Side-chain recognition between a minibinder and an anti-sigma factor antagonist

The target is an anti-sigma factor antagonist from Streptomycetaceae.

Target sequence: MNAEPAAVSPLTVALRRPPGALVVRPEGELDHDSVGPLRDALEQAVASPPGRLVVDCGGLEFCDSTGLNLLLRAHAAADRAGVPLLLAAPGAVVARMLEITGANEVLVVRPSVDEALAAPPDGRDGAVAAPLGGASAADSGDEPGESDEPGEGAGKPDGSAGGP

Starting binder sequence: SRERKIVHVREEVPEELLEQYRRLREKLGEKGSLEMLSKKGKPMDIELVVGEDGISVYLESEEDEDDMLLLAENLIDIILNVLLIIKERENR

Here is the predicted structure of the unmutated complex.
């Protein structure tokens, strides 16, 4: 059977299994008509979880809100299964939608697949997966300290919010 | 001939999630509109507004109205899913 000709499907999904991970790469347009193959691949990944799951968005010609909603639901399912899910290489519009909806506070985003494969699951998750029995209680290093000024905002009275 | 339309979709949201969304919006500093392209490449202006008891999405475009409504509903779904995930993390 020949590889499916691209002229028929708006979306194809390729899988690769580097050590410790599964990379799922949708190619084409991801919308409500085309989400099925990606949804199925992500559900199978969560049911037989890899060490990490990377969705490579670099082949997406288009991704609308239906596609983003699928990724959020897949993230929630992966999270329940203890599997880190990372997005790699989203285009500018997708990245902006993640930002305005707040999805980038949930989804871990990396600029490339290589970075997604190499990175820790991301400290932005609040290190929830690392309670680090390092219950080192040594805590002395983890707090940013009280660098917060007591009501002075570091002495920047102006609305120069861009002031570091 | 090209008529710009405005669609509006609103979803009522429990106060716990709505307050969470207000905090998220302050953290992001987002107050303007998002510009994006539709599937057919047409510009779309998107504005997300937090109201008294809900979240509203406004879309303005020359795009087909049914497609605009679907996108607006999906954006609200995205936001609600984000808020639920964040809430679940806070409860752990």
């Amino acid at each position: 059977m020949n590889a499916e000709p691209a002229a028929v499907s708006p979306l194809t999904v390729a899988l690769r299994r580097p050590p410790g991970a599964l990379v799922v790469r949708p190619e084409g347009e991801l919308d409500h008509d085309s989400v099925g193959p990606l949804r199925d691949a992500l559900e199978q990944a969560v049911a037989s979880p890899p060490g990490r799951l990377v969705v490579d968005c670099g082949g997406l010609e288009f991704c609308d809100s239906t596609g983003l909603n699928l990724l959020l639901r897949a993230h929630a399912a992966a999270d329940r299964a203890g599997v880190p899910l990372l997005l790699a290489a989203p285009g500018a519009v997708v990245a902006r939608m993640l930002e305005i909806t707040g999805a980038n506070e949930v989804l871990v985003v990396r600029p490339s697949v290589d970075e997604a494969l190499a990175a820790p699951p991301d400290g932005r998750d609040g290190a929830v997966a690392a309670p680090l029995g390092g219950a080192s209680a040594a805590d002395s290093g983890d707090e940013p300290g009280e660098s917060d000024e007591p009501g002075e905002g570091a002495g920047k009275p102006d609305g120069s919010a861009g002031g570091p | 001939s090209r008529e710009r339309k405005i669609v509006h979709v609103r979803e009522e949201v429990p106060e716990e999630l709505l307050e969470q969304y207000r905090r998220l919006r302050e953290k992001l500093g987002e107050k303007g509109s998002l510009e994006m392209l539709s599937k057919k490449g047409k510009p779309m202006d998107i504005e997300l507004v937090v109201g008294e008891d809900g979240i509203s999405v406004y879309l303005e475009s020359e795009e087909d109205e049914d497609d605009m409504l679907l996108l607006a509903e999906n954006l609200i779904d995205i936001i609600l899913n984000v808020l639920l995930i964040i809430k679940e993390r806070e409860n752990r």

All structures and changes in binding described here are computed predictions, not laboratory measurements.

Step 1. N74Y+V82Y alters binder helix 2, where N74 touches target S65 and hydrogen-bonds to T66, and V82 rests against target L72, G102 and A103. Modeling suggests that the binder loses much affinity. Y74 lacks the hydrogen bond, while Y82 also reaches target T101 and V106. Either the missing bond or crowding by the rings could be responsible. The starting binder remains the parent sequence.

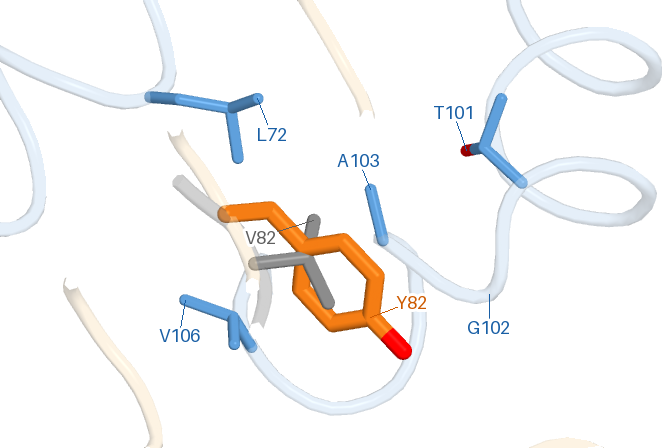
V82Y beside target L72, G102 and A103, with the old side chain gray, the new one orange and target residues blue. Dashes in these pictures mark polar contacts in a single prediction; only those that persist from model to model count as bonds in the text.

Step 2. L28Y+M36D changes a helix 1 leucine that grazes target E99, G102 and E105, and a strand 2 methionine lying against target V93 and M97. The pair presumably leaves binding on par with the parent sequence. Y28 meets target E99 and N104 and hydrogen-bonds to E105, whereas D36 gives up the methionine's nonpolar contacts. The effects may cancel, and neither mutation is kept.

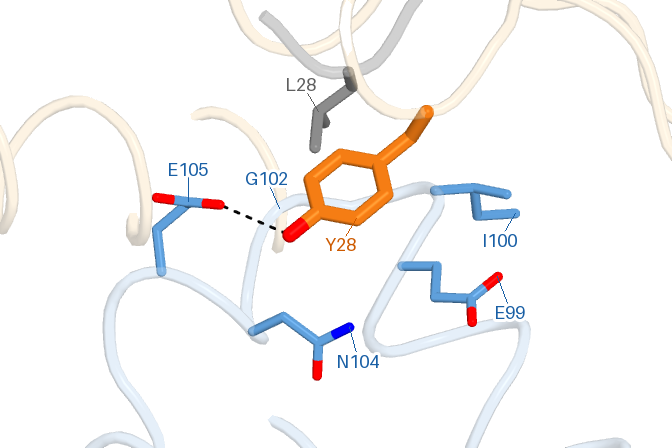
L28Y with target E99, N104 and E105.

Step 3. L48I+I86K replaces a strand 3 residue touching target I100 and a helix 2 residue touching target V106. Adding these mutations should make binding tighter. I48 still meets I100, and K86 forms a salt bridge with target E105. Charge pairing is a plausible source of the gain, though the isoleucine may contribute. Both mutations enter the parent sequence.

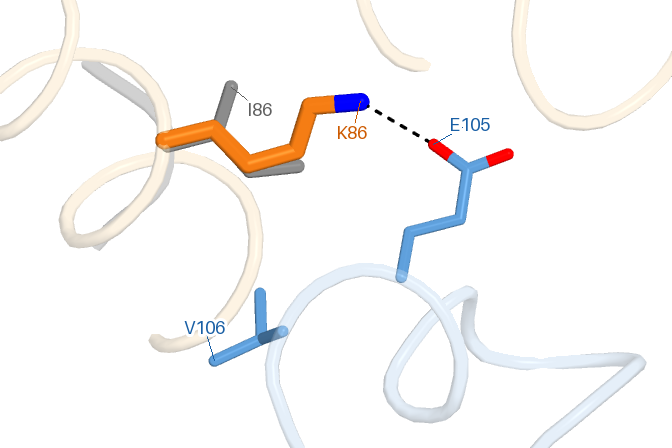
I86K near target E105 and V106.

Step 4. K31L+L34A falls in strand 2, where K31 has no lasting target contact and L34 leans on target R96 and M97. The predicted result is no change in binding. L31 stays unengaged, A34 touches target I100, and the binder shifts, its E35 backbone hydrogen-bonding to target R96. This resettling may offset the smaller side chain. The parent sequence stands.

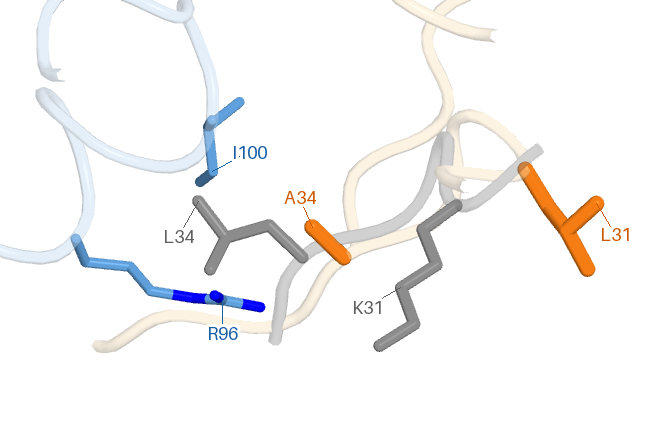
K31L+L34A with target R96 and I100, the old binder overlaid on the new pose.

Step 5. S38A+I79V trims a strand 2 serine at the edge of target F62 and a helix 2 isoleucine seated on target T101. Affinity will probably fall sharply. Both new residues keep those neighbors, so their own contacts do not explain the size of the loss. Elsewhere, binder Y21 loses its hydrogen bond to the backbone of target I100, perhaps reflecting looser packing. The pair is dropped.

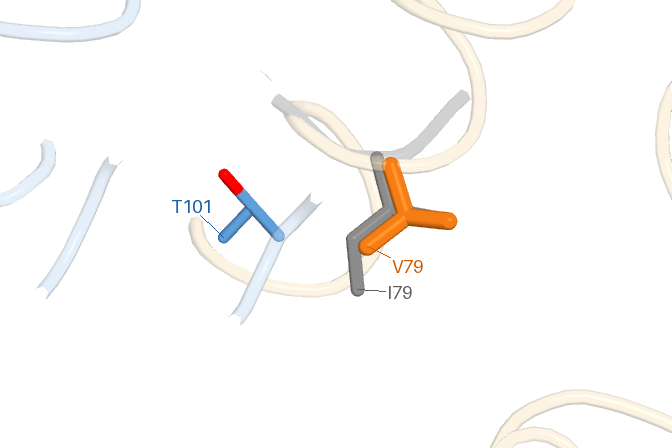
I79V against target T101.

Step 6. N74D+L75K puts charges into helix 2, where both original residues contact target S65 and N74 hydrogen-bonds to target T66. Probably, the binder now holds the target far less tightly. D74 retains the bond, but K75 finds no stable partner and the binder moves. The cost of drawing a charge out of water into a leucine's place may contribute. Neither mutation is retained.

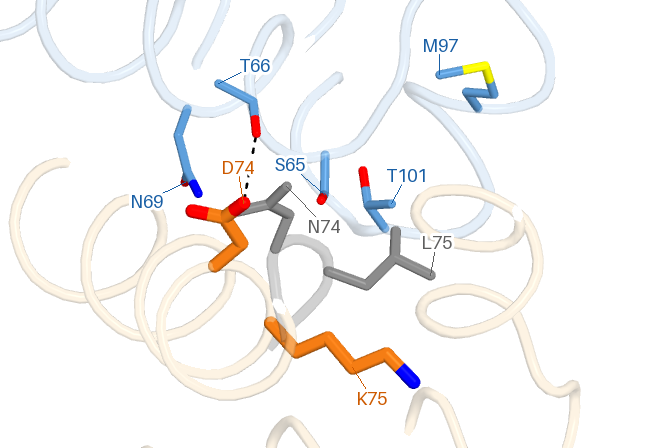
N74D+L75K among target S65, T66, N69, M97 and T101.

Step 7. N74D+V82I again replaces the asparagine bonded to target T66, and enlarges the valine lying on target L72, G102, A103 and V106. Modeling indicates a loss of affinity. D74 now hydrogen-bonds to target S65 instead, and I82 keeps the valine's neighbors, while binder L70 parts from target H32. Either mutation might disturb the seating of helix 2, and both are discarded.

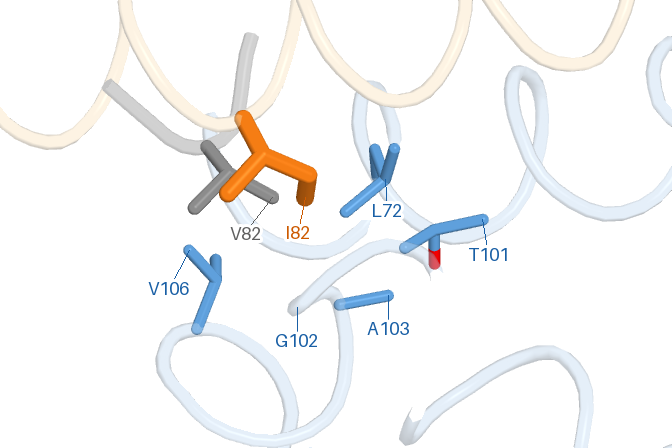
V82I with target L72, G102, A103 and V106.

Step 8. G32Y+R89L changes a strand 2 glycine marginally touching target I100 and a helix 2 arginine skirting target H75, E105 and V106. The variant is presumably a poorer binder than the parent sequence. Y32 lies against I100 and L89 against target D79, but the binder shifts and sheds helix 1 contacts. Leucine poorly complements a carboxylate, and the ring may need extra room. The pair is set aside.

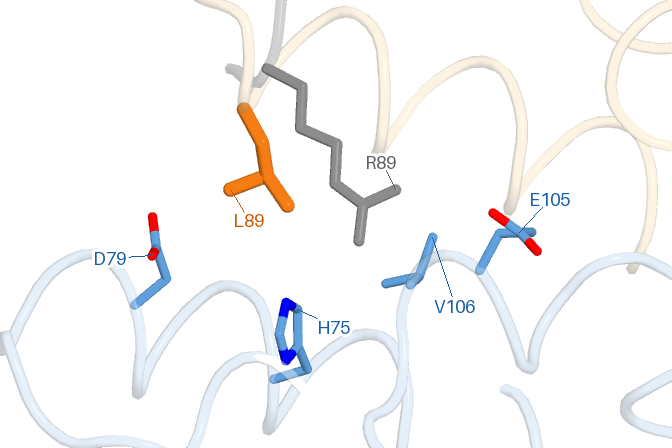
R89L near target H75, D79, E105 and V106.

Step 9. D77T+V82F alters two helix 2 residues, an aspartate just within reach of target N69 and R73 and the valine beside target L72. These mutations should weaken binding. T77 settles against N69, while F82 keeps target G102, A103 and V106 but loses L72. As in steps 1 and 7, a larger residue at binder position 82 accompanies a loss, suggesting limited space. The parent sequence is unchanged.

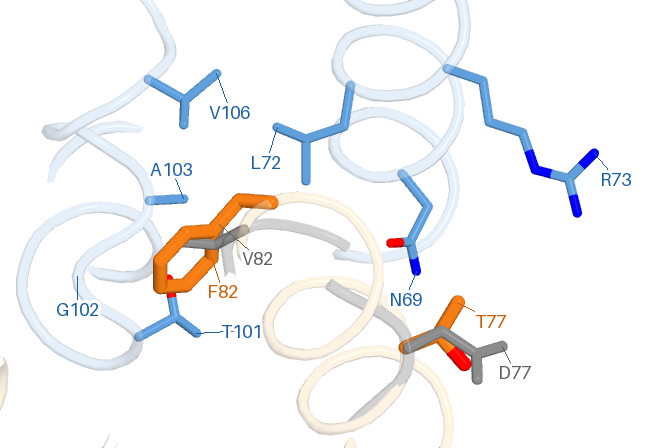
D77T+V82F with target N69, L72, R73 and V106.

Step 10. N74Q+I78W lengthens the helix 2 asparagine bonded to target T66 and replaces the isoleucine nestled among target S65, L68, N69, L72 and T101. The prediction for binding is a loss. Q74 makes only glancing contact, although W78 extends to target M97 and A103. The broader contact may not repay the lost hydrogen bond, or the indole may itself be too bulky. Neither is carried forward.

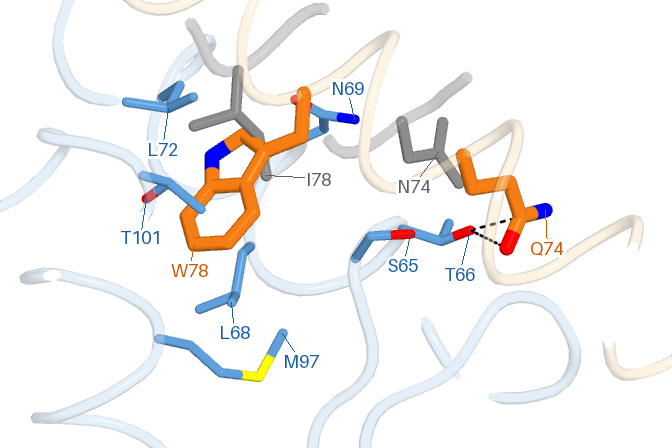
N74Q+I78W among target S65, T66, L68, L72 and M97.

Step 11. L24R+D77T replaces a helix 1 leucine touching target G102 and E105, along with the aspartate near target N69 and R73. Affinity will probably stay put. R24 forms a salt bridge with E105 and hydrogen-bonds to the backbone of target E99, while T77 only brushes N69. Contacts lost by binder L28, L34 and M36 may balance the new bonds. The pair is not kept, but its tolerance casts suspicion on V82F in step 9.

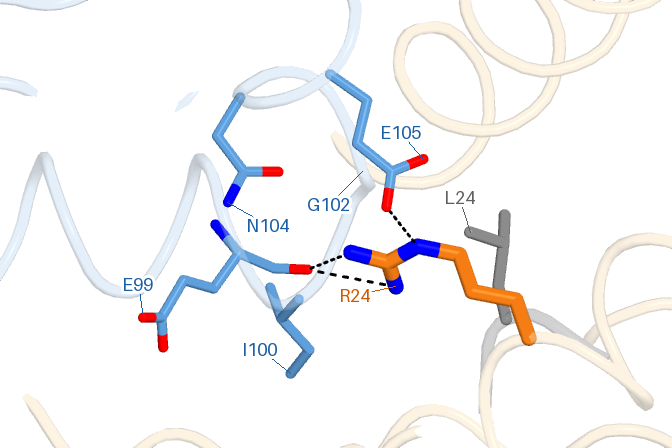
L24R with target E99, G102 and E105, the old binder overlaid on the new pose.

Step 12. L75K+I85L changes helix 2 residues that contact target S65 and V106, respectively. Probably, this leaves the binder attached much less tightly. The complex cannot be modeled reliably, so no new contacts can be assigned. L75K also features in the large loss of step 6, making it the likelier cause, although it is not tested alone. The parent sequence is retained.

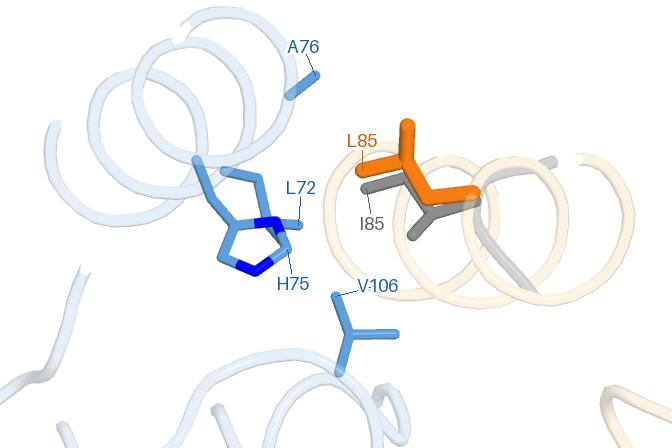
I85L with target L72, H75, A76 and V106, the variant overlaid on the earlier design's pose.

Step 13. L59I+L75F combines a strand 4 position lacking persistent target contact with the helix 2 leucine beside target S65. Modeling suggests that the binder gains affinity. I59 remains off the interface, whereas F75 keeps S65 and adds target M97 and T101. The ring plausibly fills a nonpolar space that would suit lysine poorly, though an indirect effect of I59 cannot be excluded. Both join the parent sequence.

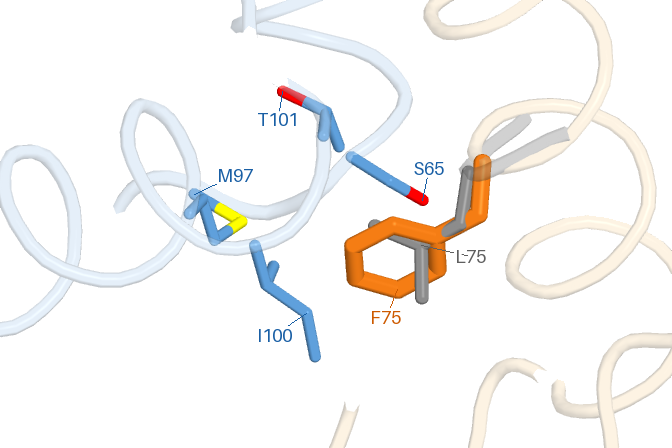
L75F beside target S65, M97, I100 and T101.

Step 14. S38Y+K86Y replaces the strand 2 serine bordering target F62 and the helix 2 lysine paired with target E105. In binding, the variant is presumably far inferior to the parent sequence. The rings lie against F62 and E105, respectively, but the salt bridge is gone. That may account for the loss, yet step 5 also replaces S38 and fares badly, so the serine could matter too. Both mutations are dropped.

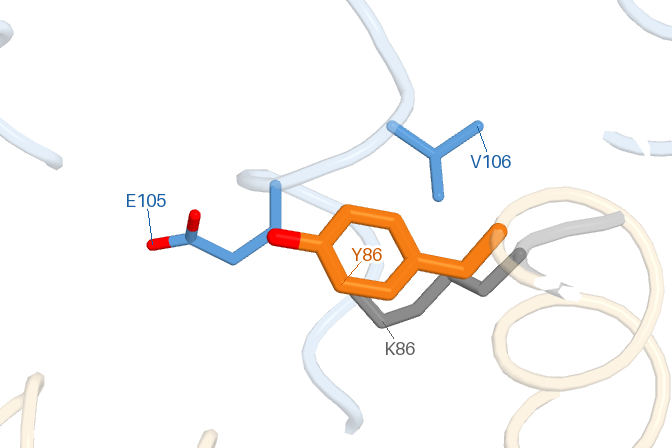
K86Y near target E105 and V106.

Step 15. Y21F+L28F lies in helix 1, where Y21 hydrogen-bonds to the backbone of target I100 and L28 grazes target E105. Binding should be about the same. F21, lacking the hydroxyl, loses its hold on the target, while F28 covers target G102 and E105. Either the bond is dispensable or the new packing compensates. The parent sequence stays as it is.

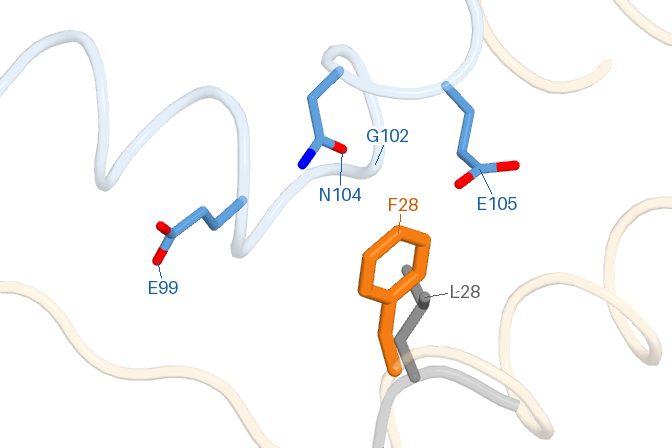
L28F with target E99, G102, N104 and E105.

Step 16. V50F+D67Y introduces rings in strand 3 and helix 2, at positions with no consistent target contact. The computed outcome is a gain in binding. F50 only skims target I100, but Y67 rests on target H32 and hydrogen-bonds to target D64. Exchanging a carboxylate for a hydrogen-bond donor near an acidic residue plausibly helps, though the two mutations are not separated. Both enter the parent sequence.

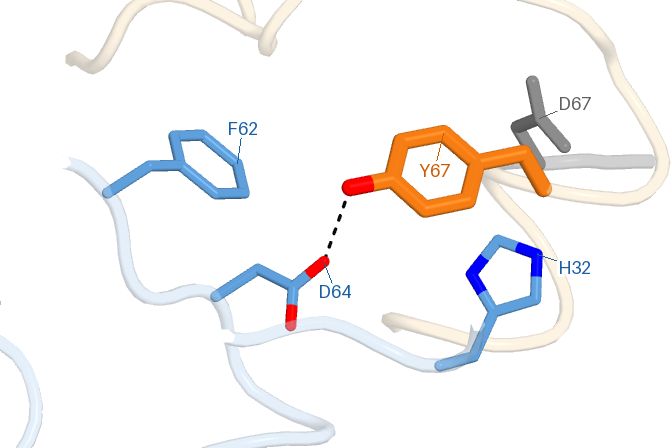
D67Y beside target H32, F62 and D64.

Step 17. K27R+N74E changes a helix 1 lysine salt-bridged to target E105 and the helix 2 asparagine, now hydrogen-bonded to target T66 and N69. Affinity will probably hold steady. R27 preserves the salt bridge, and E74 keeps the N69 bond while touching target S65 and T66. Negative charge at this position therefore seems insufficient to explain the losses involving N74D. Neither mutation is adopted.

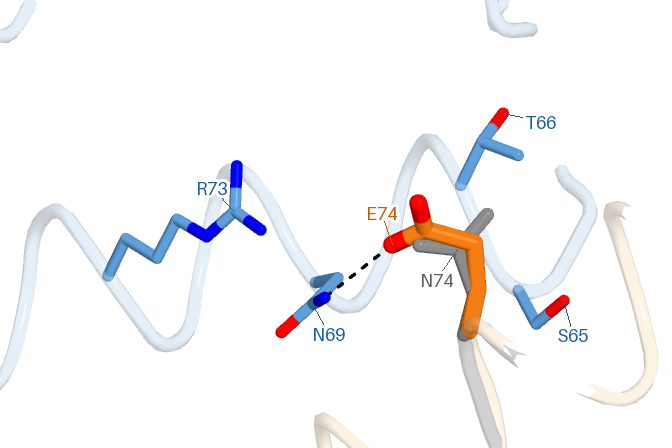
N74E among target S65, T66, N69 and R73.

The best design is that of step 16. It carries L48I+V50F+L59I+D67Y+L75F+I86K and is predicted to bind far better than the starting binder.

Final sequence: SRERKIVHVREEVPEELLEQYRRLREKLGEKGSLEMLSKKGKPMDIEIVFGEDGISVYIESEEDEDYMLLLAENFIDIILNVLLIKKERENR

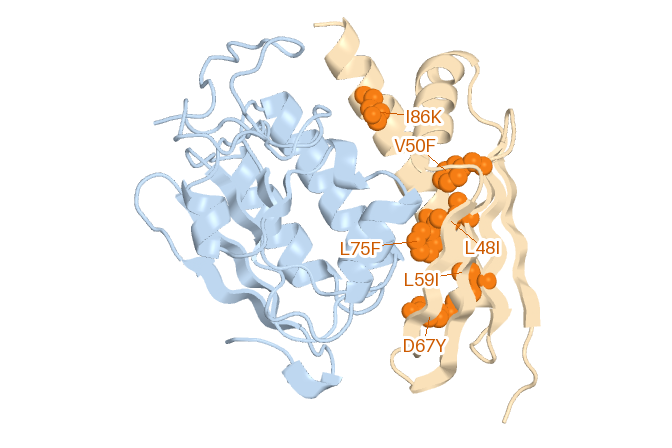
The final complex, with the target pale blue, the binder pale orange and side chains that differ from the start as orange spheres.

The predictions favor a binder whose helix 2 lays a closely fitted nonpolar face on the target. Binder I78, I79, V82 and I85 cover the surface around target L68, L72, T101 and V106, and an aromatic F75 reaches target M97. From the strands, binder L34, M36 and I48 extend this cover to target V93, R96 and I100, although changes at binder positions 34 and 36 can be tolerated.

Around that core, the favored side chains are polar complements. Positive residues at binder positions 27 and 86 pair with target E105, and binder K39 pairs with target D31. A tyrosine at binder position 67 serves target H32 and D64, while position 74 takes asparagine or glutamate, hydrogen-bonded near target T66 and N69.

Because every mutation is tested with a partner, individual preferences remain inferences. With that limit, the predictions argue against lysine at binder position 75 and residues larger than valine at 82. More tentatively, they disfavor replacing S38, enlarging I78, shortening I79, combining G32Y with R89L, or giving up the salt bridge at 86. Added bulk appears most useful where it reaches new target surface without unseating helix 2.